An arginine on a helix of carboxymuconolactone decarboxylase is our landmark: the starting antibody Fv meets both its charged side chain and its backbone, with lysines and glutamates of the target lying around it.

Target sequence: MGSLFDKDPELKRLYDKGLEVRKKVMGKEYVERSLSQATDFNRELQEMVTIFAWGLIWTREDIIPRKIKSLINIGILSALNRQNELKLHIKGAIRNGCTEEEIKEVLLQVGVYCGLPAAMESFRIAQEAIKELEDEEKSEKHKDN

Starting Fv: VH: EVQLVQSGAEVKKPGASVKVSCKASGYDFTFYWLYWVRQAPGQGLEWIGEIQPDDGETNFNEKFKSRATLTVDTSTSTAYLELSSLRSEDTAVYYCARRWRFKYWGQGTLVTVSS VL: DIQMTQSPSSLSASVGDRVTITCKASQNIYLELAWFQQKPGKAPKGLIYSARRLQSGVPSRFSGSGSGTDFTLTISSLQPEDFATYYCQQSYSETWTFGQGTKVEIK

Co-folded model of the target and the binder:
């Protein structure tokens, strides 16, 4: 199995740090599932994500705390129209203590600077994320009737 | 349906410790912060602190930081508040609650500290 | 710590009355304010979050308004089940604080 660690074993320290903060922001269950689904084809990309996004950037909390990093990322993902990642990061922002009002303000600013259609789609994604969190409280997997 | 079910009433002597449990069900226990609040008889509400069950990260009211410990057991979806060096003014009902939208509260646990 | 000051501390009202309770923060908390109802021997119940958003399952006669430092909970037509103590709470700072409470009693 190809791994970045085969050629650059020193990256393991950054990977371990990145994995820790990734779980804090995105949720342990989601991250473990995502990693368990890694294939030979995408394993090195998954390792790069954990090392560079999470290990190098998300660990830099002294100036911009995790809550604010979530809001910045929501703006970026909305502007780039990355719908799946946007939904995941909206849920992550909520778990990190961002208010729904803060998320709304970010998406409004995207509309002004990046175009109203982008903001309209991002609002639908945000509403879906919130509804999914609400629906998990009423999920049929709990069988509470 | 989301439920937070707390342990039963406790009677303690000054200087002892107490450990209150809060068992969560009906949602992903590790996704949301849980917080603890107390209410002395005839008085208002006082925030103690909060914990993220996924990794044990905590924030505390400075008043309690030296005496309060917040922990979780993710295998049982249970959060714990331990308060040490009890005094009579720690007599209160202790509540756990879930942070997002402040909707769900445990039923409360009366802790009585008397000599 | 951010002080939260409620007014009045208590009030007497009749069924059908419009009731207004205010909450003042010692510094700007933006919209990070919640309102709770508590009856004797019961846990607090969330009514309003984010200053103005009605909690699910709460009757529409309850509403919240305000931002910054001045906030209001309004009960448009008081019902028998609304006689309780009401608390505001800020969640803006690292240490959350509650108002001292407002007891709403039957006249």
């Amino acid at each position: 199995m190809g791994s970045l660690f085969d050629k650059d074993p020193e990256l393991k320290r950054l990977y371990d740090k990145g994995l820790e903060v990734r779980k804090k922001v995105m949720g342990k269950e989601y991250v473990e599932r995502s990693l368990s689904q890694a294939t030979d084809f995408n394993r090195e990309l998954q390792e790069m994500v954990t090392i560079f996004a999470w290990g190098l950037i998300w660990t830099r909390e002294d100036i911009i705390p995790r809550k604010i990093k979530s809001l910045i990322n929501i703006g970026i993902l909305s502007a780039l129209n990355r719908q799946n990642e946007l939904k995941l990061h909206i849920k992550g922002a909520i778990r990190n203590g961002c208010t729904e009002e803060e998320i709304k303000e970010v998406l409004l600013q995207v509309g002004v600077y990046c175009g109203l259609p982008a903001a309209m789609e991002s609002f639908r994604i945000a509403q879906e994320a919130i509804k999914e969190l609400e629906d998990e409280e009423k999920s049929e997997k709990h069988k509470d009737n | 349906e989301v439920q937070l079910v707390q342990s039963g009433a406790e009677v303690k002597k000054p200087g002892a410790s107490v450990k209150v449990s809060c068992k969560a069900s009906g949602y992903d226990f590790t996704f949301y912060w849980l917080y603890w609040v107390r209410q002395a008889p005839g008085q208002g509400l006082e925030w103690i602190g909060e914990i993220q069950p996924d990794d044990g990260e905590t924030n505390f009211n400075e008043k309690f930081k030296s005496r309060a410990t917040l922990t979780v057991d993710t295998s049982t979806s249970t959060a714990y508040l331990e308060l040490s060096s009890l005094r009579s003014e720690d007599t209160a009902v202790y509540y756990c609650a879930r942070r997002w939208r402040f909707k769900y509260w445990g039923q409360g646990t009366l802790v009585t500290v008397s000599s | 710590d951010i002080q939260m000051t409620q007014s009045p501390s208590s009030l007497s009202a009749s069924v059908g009355d419009r009731v207004t309770i205010t909450c003042k923060a010692s510094q700007n908390i933006y919209l990070e304010l919640a309102w709770f109802q508590q009856k004797p021997g019961k846990a607090p119940k969330g009514l309003i979050y984010s200053a103005r958003r009605l909690q699910s399952g709460v009757p529409s006669r309850f509403s919240g308004s305000g931002s910054g430092t001045d906030f209001t909970l309004t009960i448009s037509s008081l019902q028998p089940e609304d006689f309780a103590t009401y608390y505001c709470q800020q969640s803006y700072s690292e240490t959350w604080t509650f108002g001292q409470g407002t007891k709403v009693e039957i006249k």

HC and LC mark the binder's heavy and light chains, numbered sequentially rather than by an antibody scheme. Every structure and binding effect here is computed, and none is measured. Each design is compared with the template, the best design so far.

Q: Does HC G26L cost us anything in binding?

A: No, predicted binding holds about level. In CDR-H1, HC Gly26 only grazes target Glu136 and Glu137, while leucine rests against target Glu140 and Lys141. The new contacts bring no clear benefit, so glycine stays.

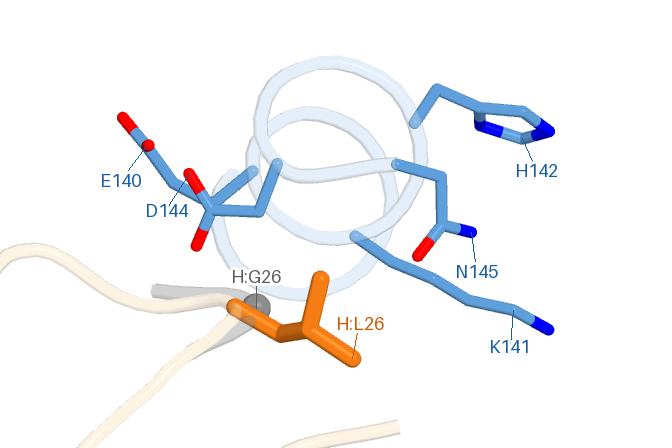
HC G26L near target Glu140 and Lys141, with the old side chain gray, the new one orange and target residues blue. The close-ups each come from a single predicted structure, whose polar contacts are dashed; only those that persist from model to model count as bonds in the text.

Q: How does HC F31Y alter the interaction with the target?

A: The predicted interaction is diminished. HC Phe31, in CDR-H1, lies against target Lys91, Arg95 and Leu133, and its backbone hydrogen-bonds to Arg95. With tyrosine, no reliable pose emerges. The added hydroxyl may lack room or a partner, and we keep phenylalanine.

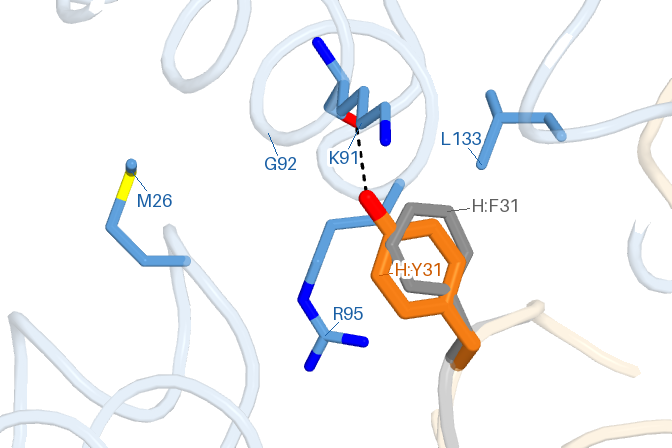
HC F31Y among target Met26, Lys91, Arg95 and Leu133.

Q: How does HC D55T fare against the template?

A: It is predicted to fare better. In CDR-H2, HC Asp55 touches target Lys24 without forming a salt bridge, whereas threonine contacts both Lys23 and Lys24. Lysines have long hydrocarbon stems, which may suit threonine's methyl group. This design becomes the template.

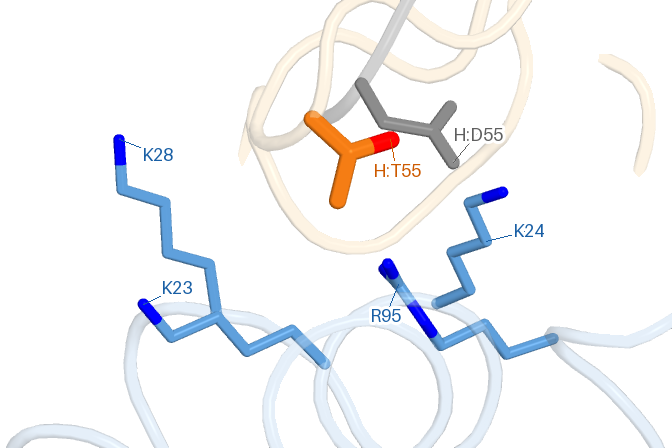
HC D55T beside target Lys23 and Lys24.

Q: Is HC Y104I predicted to give the better binder?

A: No, it is predicted worse. HC Tyr104, in CDR-H3, hydrogen-bonds to target Glu137, while isoleucine has no hydroxyl and makes no lasting contact. HC Trp100 also loses its hydrogen bond to target Glu100 and its contact with Ile130, suggesting that the disturbance spreads along the loop. Tyrosine stays.

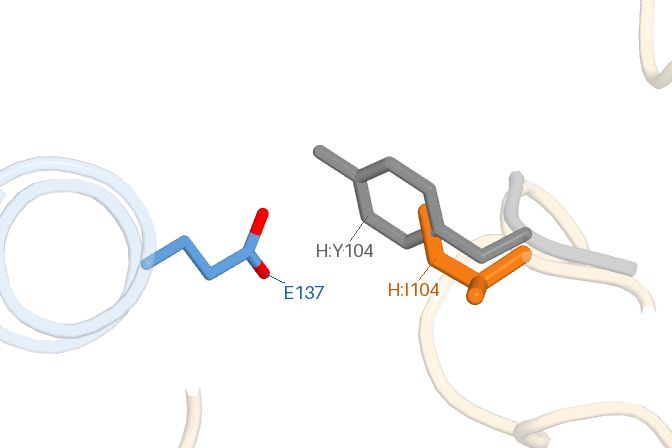
HC Y104I beside target Glu137.

Q: Judge HC T30A with HC Q52M: does binding drop?

A: No, predicted binding climbs. In CDR-H1, HC Thr30 makes a backbone hydrogen bond to target Arg95, which alanine only brushes in this model. In CDR-H2, methionine lies against Arg95 as glutamine did, perhaps matching its hydrocarbon stem better. Contacts from HC Phe31 to target Leu133 and HC Trp100 to target Ile130 disappear, so the contacts do not readily explain the gain. Both replacements enter the template, and neither can take sole credit.

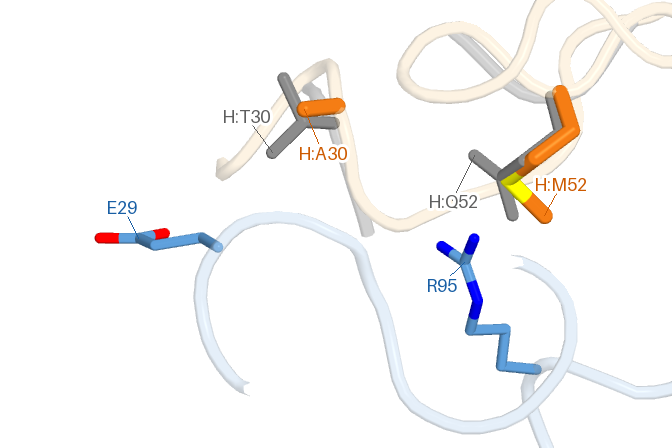
HC T30A and Q52M near target Glu29 and Arg95.

Q: Does HC D54I with LC E32D cost us any binding?

A: Yes, the predicted loss is large, and the Fv cannot be placed with confidence. HC Asp54, in CDR-H2, forms a salt bridge with target Arg95, touches Lys28 and hydrogen-bonds to its backbone. LC Glu32, in CDR-L1, pairs with target Lys67 and touches Thr99, though it sits near the like-charged Glu102. One replacement removes an acid and the other shortens one. This design cannot separate their effects, and we take neither.

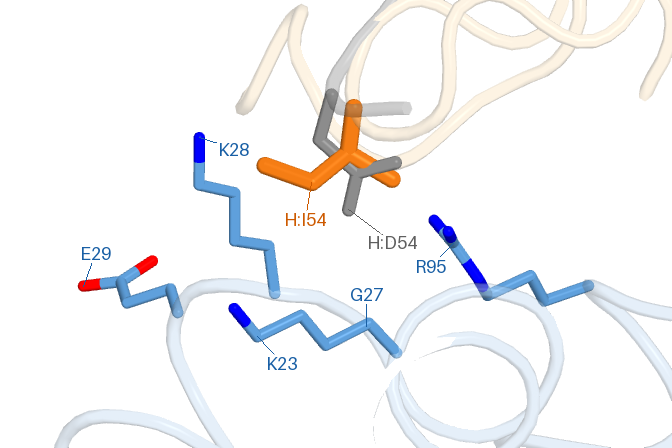
HC D54I, laid onto the template's pose, near target Lys28 and Arg95.

Q: What does HC T55R do to the interaction?

A: The modelled interaction is greatly diminished. HC Thr55 nestles against target Lys23 and Lys24, and arginine yields no dependable pose. A long, positive side chain is probably crowded or repelled beside those lysines. Threonine remains.

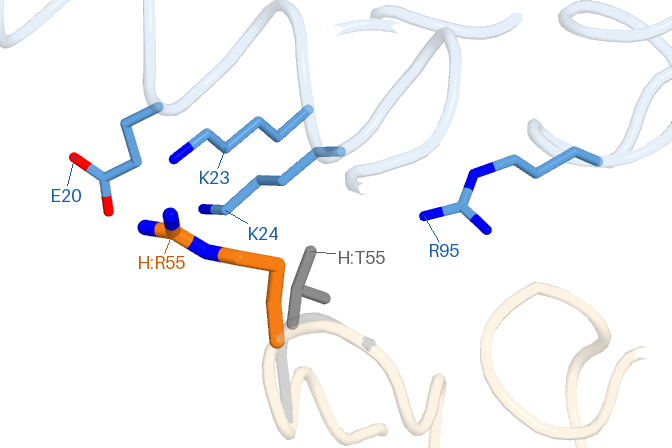
HC T55R, overlaid on the template's pose, beside target Lys23 and Lys24.

Q: How does HC D54G fare?

A: Far worse, by prediction. Glycine scarcely reaches target Arg95, giving up that salt bridge and the hydrogen bond to the Lys28 backbone. HC Thr55 also loses touch with target Lys23, and HC Glu57 with target Lys24. The aspartate seems to hold this stretch of CDR-H2 in place, and we retain it.

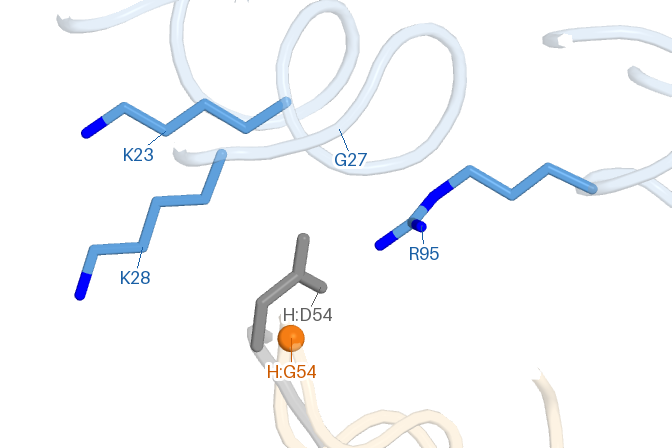
HC D54G near target Lys23, Lys28 and Arg95.

Q: Do HC F31I and HC E57I together make the better binder?

A: No, the pair is predicted far worse, with its placement uncertain. In the template, HC Phe31 lies against target Lys91 and Arg95, while HC Glu57, in CDR-H2, touches target Lys24 and forms a salt bridge with Arg66. Isoleucine offers neither a flat ring nor a charge. Either loss could be responsible, and both replacements are dropped.

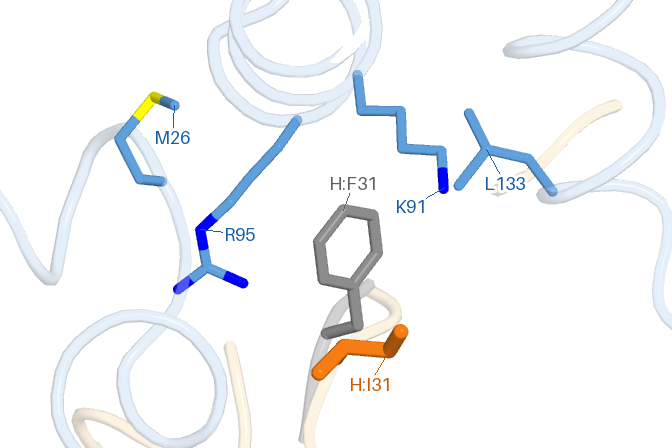
HC F31I among target Met26, Lys91, Arg95 and Leu133.

Q: Consider HC R101F: does binding drop?

A: Yes, predicted binding drops sharply. HC Arg101, in CDR-H3, forms salt bridges with target Glu100 and Glu134, while phenylalanine merely leans on Glu134. HC Trp100 loses its hold on target Glu100 and Leu133, and HC Phe31 leaves target Lys91. New contacts from HC Phe31 and HC Tyr32 to target Leu133 apparently cannot make up for the lost charge pairing. Arginine stays.

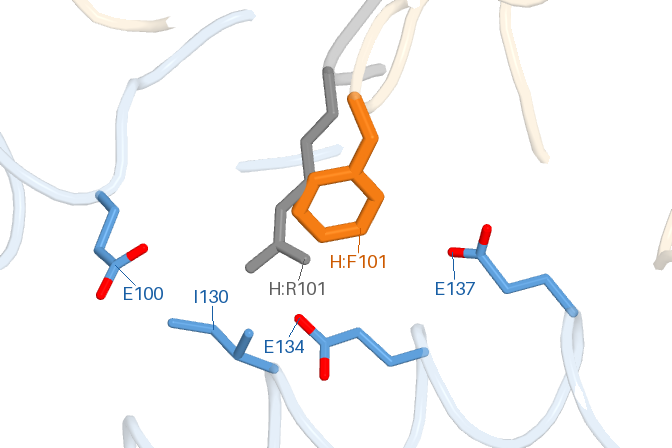
HC R101F near target Glu100, Ile130 and Glu134.

Q: Is there a binding cost to HC D28R?

A: No, it gains predicted binding. In CDR-H1, HC Asp28 sits close to target Glu29 and Glu136, acid against acid. Arginine forms salt bridges with both and lies along Glu136, so a likely repulsion becomes an attraction. The replacement joins the template.

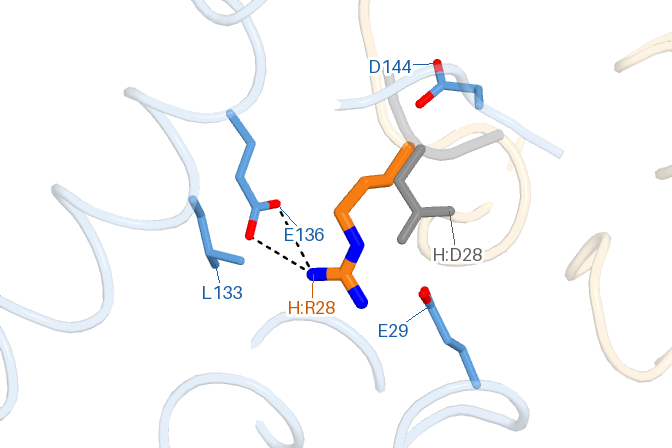
HC D28R near target Glu29 and Glu136.

Q: How do HC W100E and HC Y104E together alter the interaction?

A: It is predicted to weaken greatly, and no trustworthy pose results. In the template's CDR-H3, HC Trp100 covers target Ile94 and Leu133 and hydrogen-bonds to target Glu100, while HC Tyr104 bonds to target Glu137. The pair removes aromatic surface and brings negative charge toward an acidic patch. Both effects plausibly hurt, and neither replacement is kept.

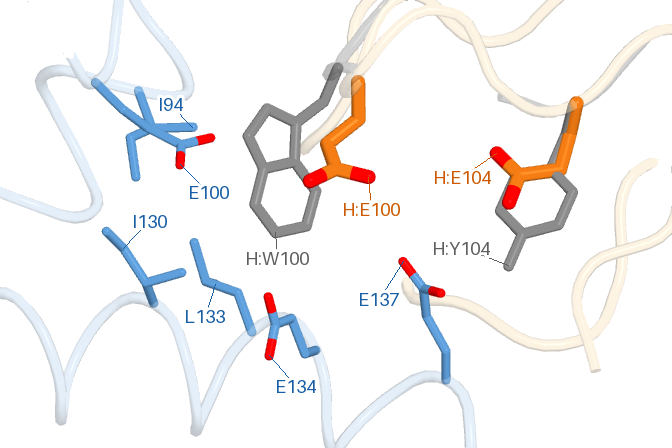
HC W100E and Y104E, laid onto the template's pose, near target Ile94, Glu100, Leu133 and Glu137.

Q: Is HC A30G with LC S50H predicted to bind better?

A: No, it is predicted comparable. Here both alanine and glycine at HC position 30 hydrogen-bond to target Arg95 through their backbone. In CDR-L2, histidine preserves LC Ser50's hydrogen bond to target Glu101 and adds close contact with Glu101 and Thr99, but LC Glu32 loses touch with Thr99. These changes may offset each other, and the template stands.

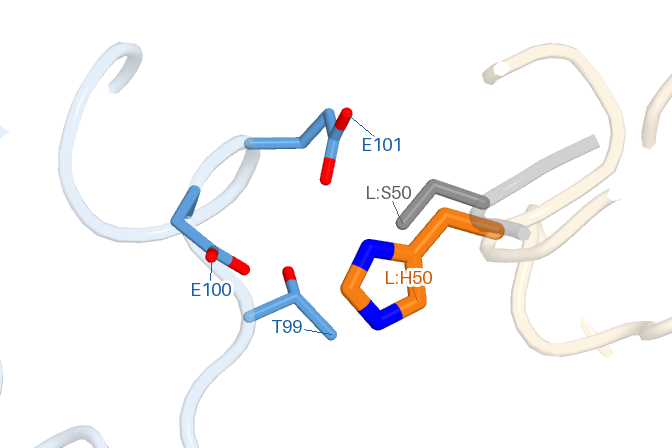
LC S50H beside target Thr99, Glu100 and Glu101.

Q: Judge HC F29H: does binding fall?

A: No, computed binding stays about the same. Neither side chain at this CDR-H1 position makes a persistent contact with the target, which may be why the exchange matters little. We keep phenylalanine.

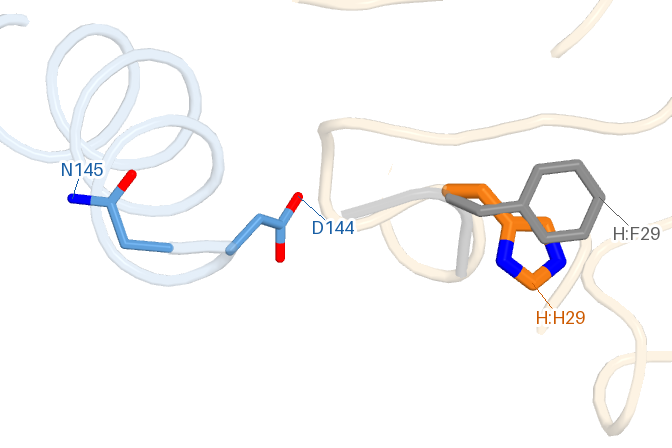
HC F29H with target Asp144 and Asn145.

Q: Do HC M52Q and HC T55D, which restore the starting residues, cost us anything?

A: Yes, much predicted binding is lost. Glutamine only skims target Arg95, where methionine sits snugly, and aspartate keeps target Lys24 but gives up Lys23. HC Phe31 regains target Leu133 without rescuing the design. The result supports HC Met52 and Thr55 as a pair, and both remain.

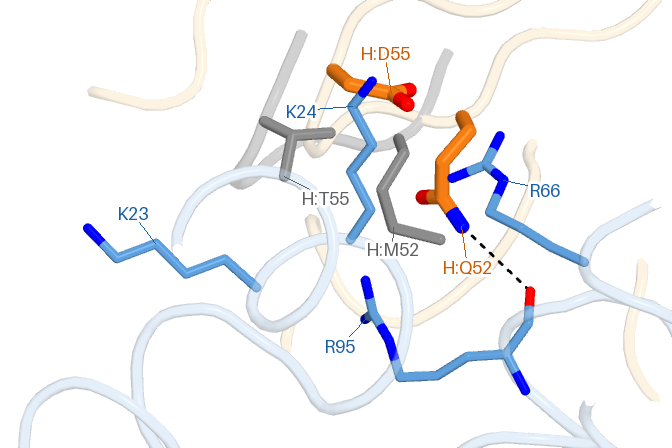
HC M52Q and T55D near target Lys23, Lys24 and Arg95.

Q: How does HC D54I on its own alter the interaction?

A: The predicted interaction is greatly diminished, and the pose is unresolved. Isoleucine's side chain can supply neither the salt bridge to target Arg95 nor the hydrogen bond to the Lys28 backbone. This replacement is therefore damaging even without LC E32D. Since glycine also fares far worse, the missing carboxylate is a likelier cause than bulk, and aspartate stays.

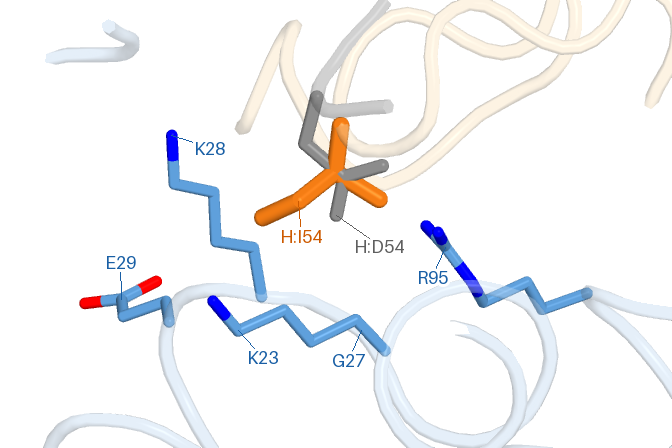
HC D54I, superposed on the template's pose, near target Lys28, Glu29 and Arg95.

The best design overall carries HC D28R, T30A, Q52M and D55T, with the LC unchanged. It is predicted to bind far better than the start, and its interface is modelled with confidence.

Final Fv: VH: EVQLVQSGAEVKKPGASVKVSCKASGYRFAFYWLYWVRQAPGQGLEWIGEIMPDTGETNFNEKFKSRATLTVDTSTSTAYLELSSLRSEDTAVYYCARRWRFKYWGQGTLVTVSS VL: DIQMTQSPSSLSASVGDRVTITCKASQNIYLELAWFQQKPGKAPKGLIYSARRLQSGVPSRFSGSGSGTDFTLTISSLQPEDFATYYCQQSYSETWTFGQGTKVEIK

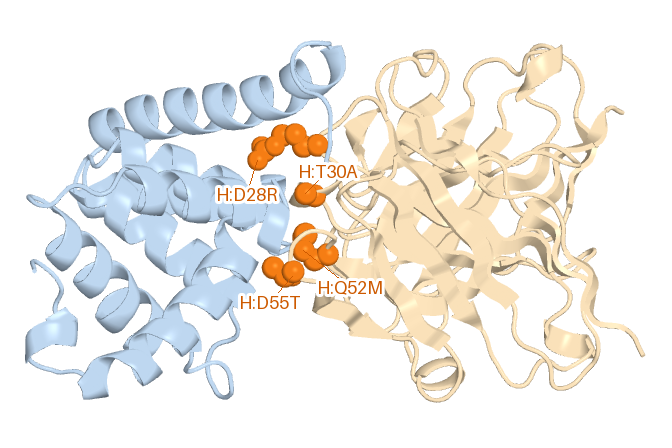
The whole final complex, with the target pale blue, the binder pale orange and side chains that differ from the start as orange spheres.

What, then, does this target want? The predictions favor surrounding target Arg95 with aspartate at HC 54, phenylalanine at HC 31 and methionine at HC 52, the last tested only alongside other replacements. They favor a small, neutral threonine at HC 55, beside target Lys23 and Lys24. They favor arginine at HC 28, facing target Glu29 and Glu136, and at HC 101, facing target Glu100 and Glu134. Aromatic hydrogen-bond donors suit CDR-H3: tyrosine at HC 104 and, on less direct evidence, tryptophan at HC 100.

By the same predictions, avoid removing the charges at HC 54 and 101, placing arginine at HC 55, adding a hydroxyl to HC Phe31, or setting acids against the target's glutamates. Extra contact at the rim, as at HC 26, is not enough by itself to improve predicted binding.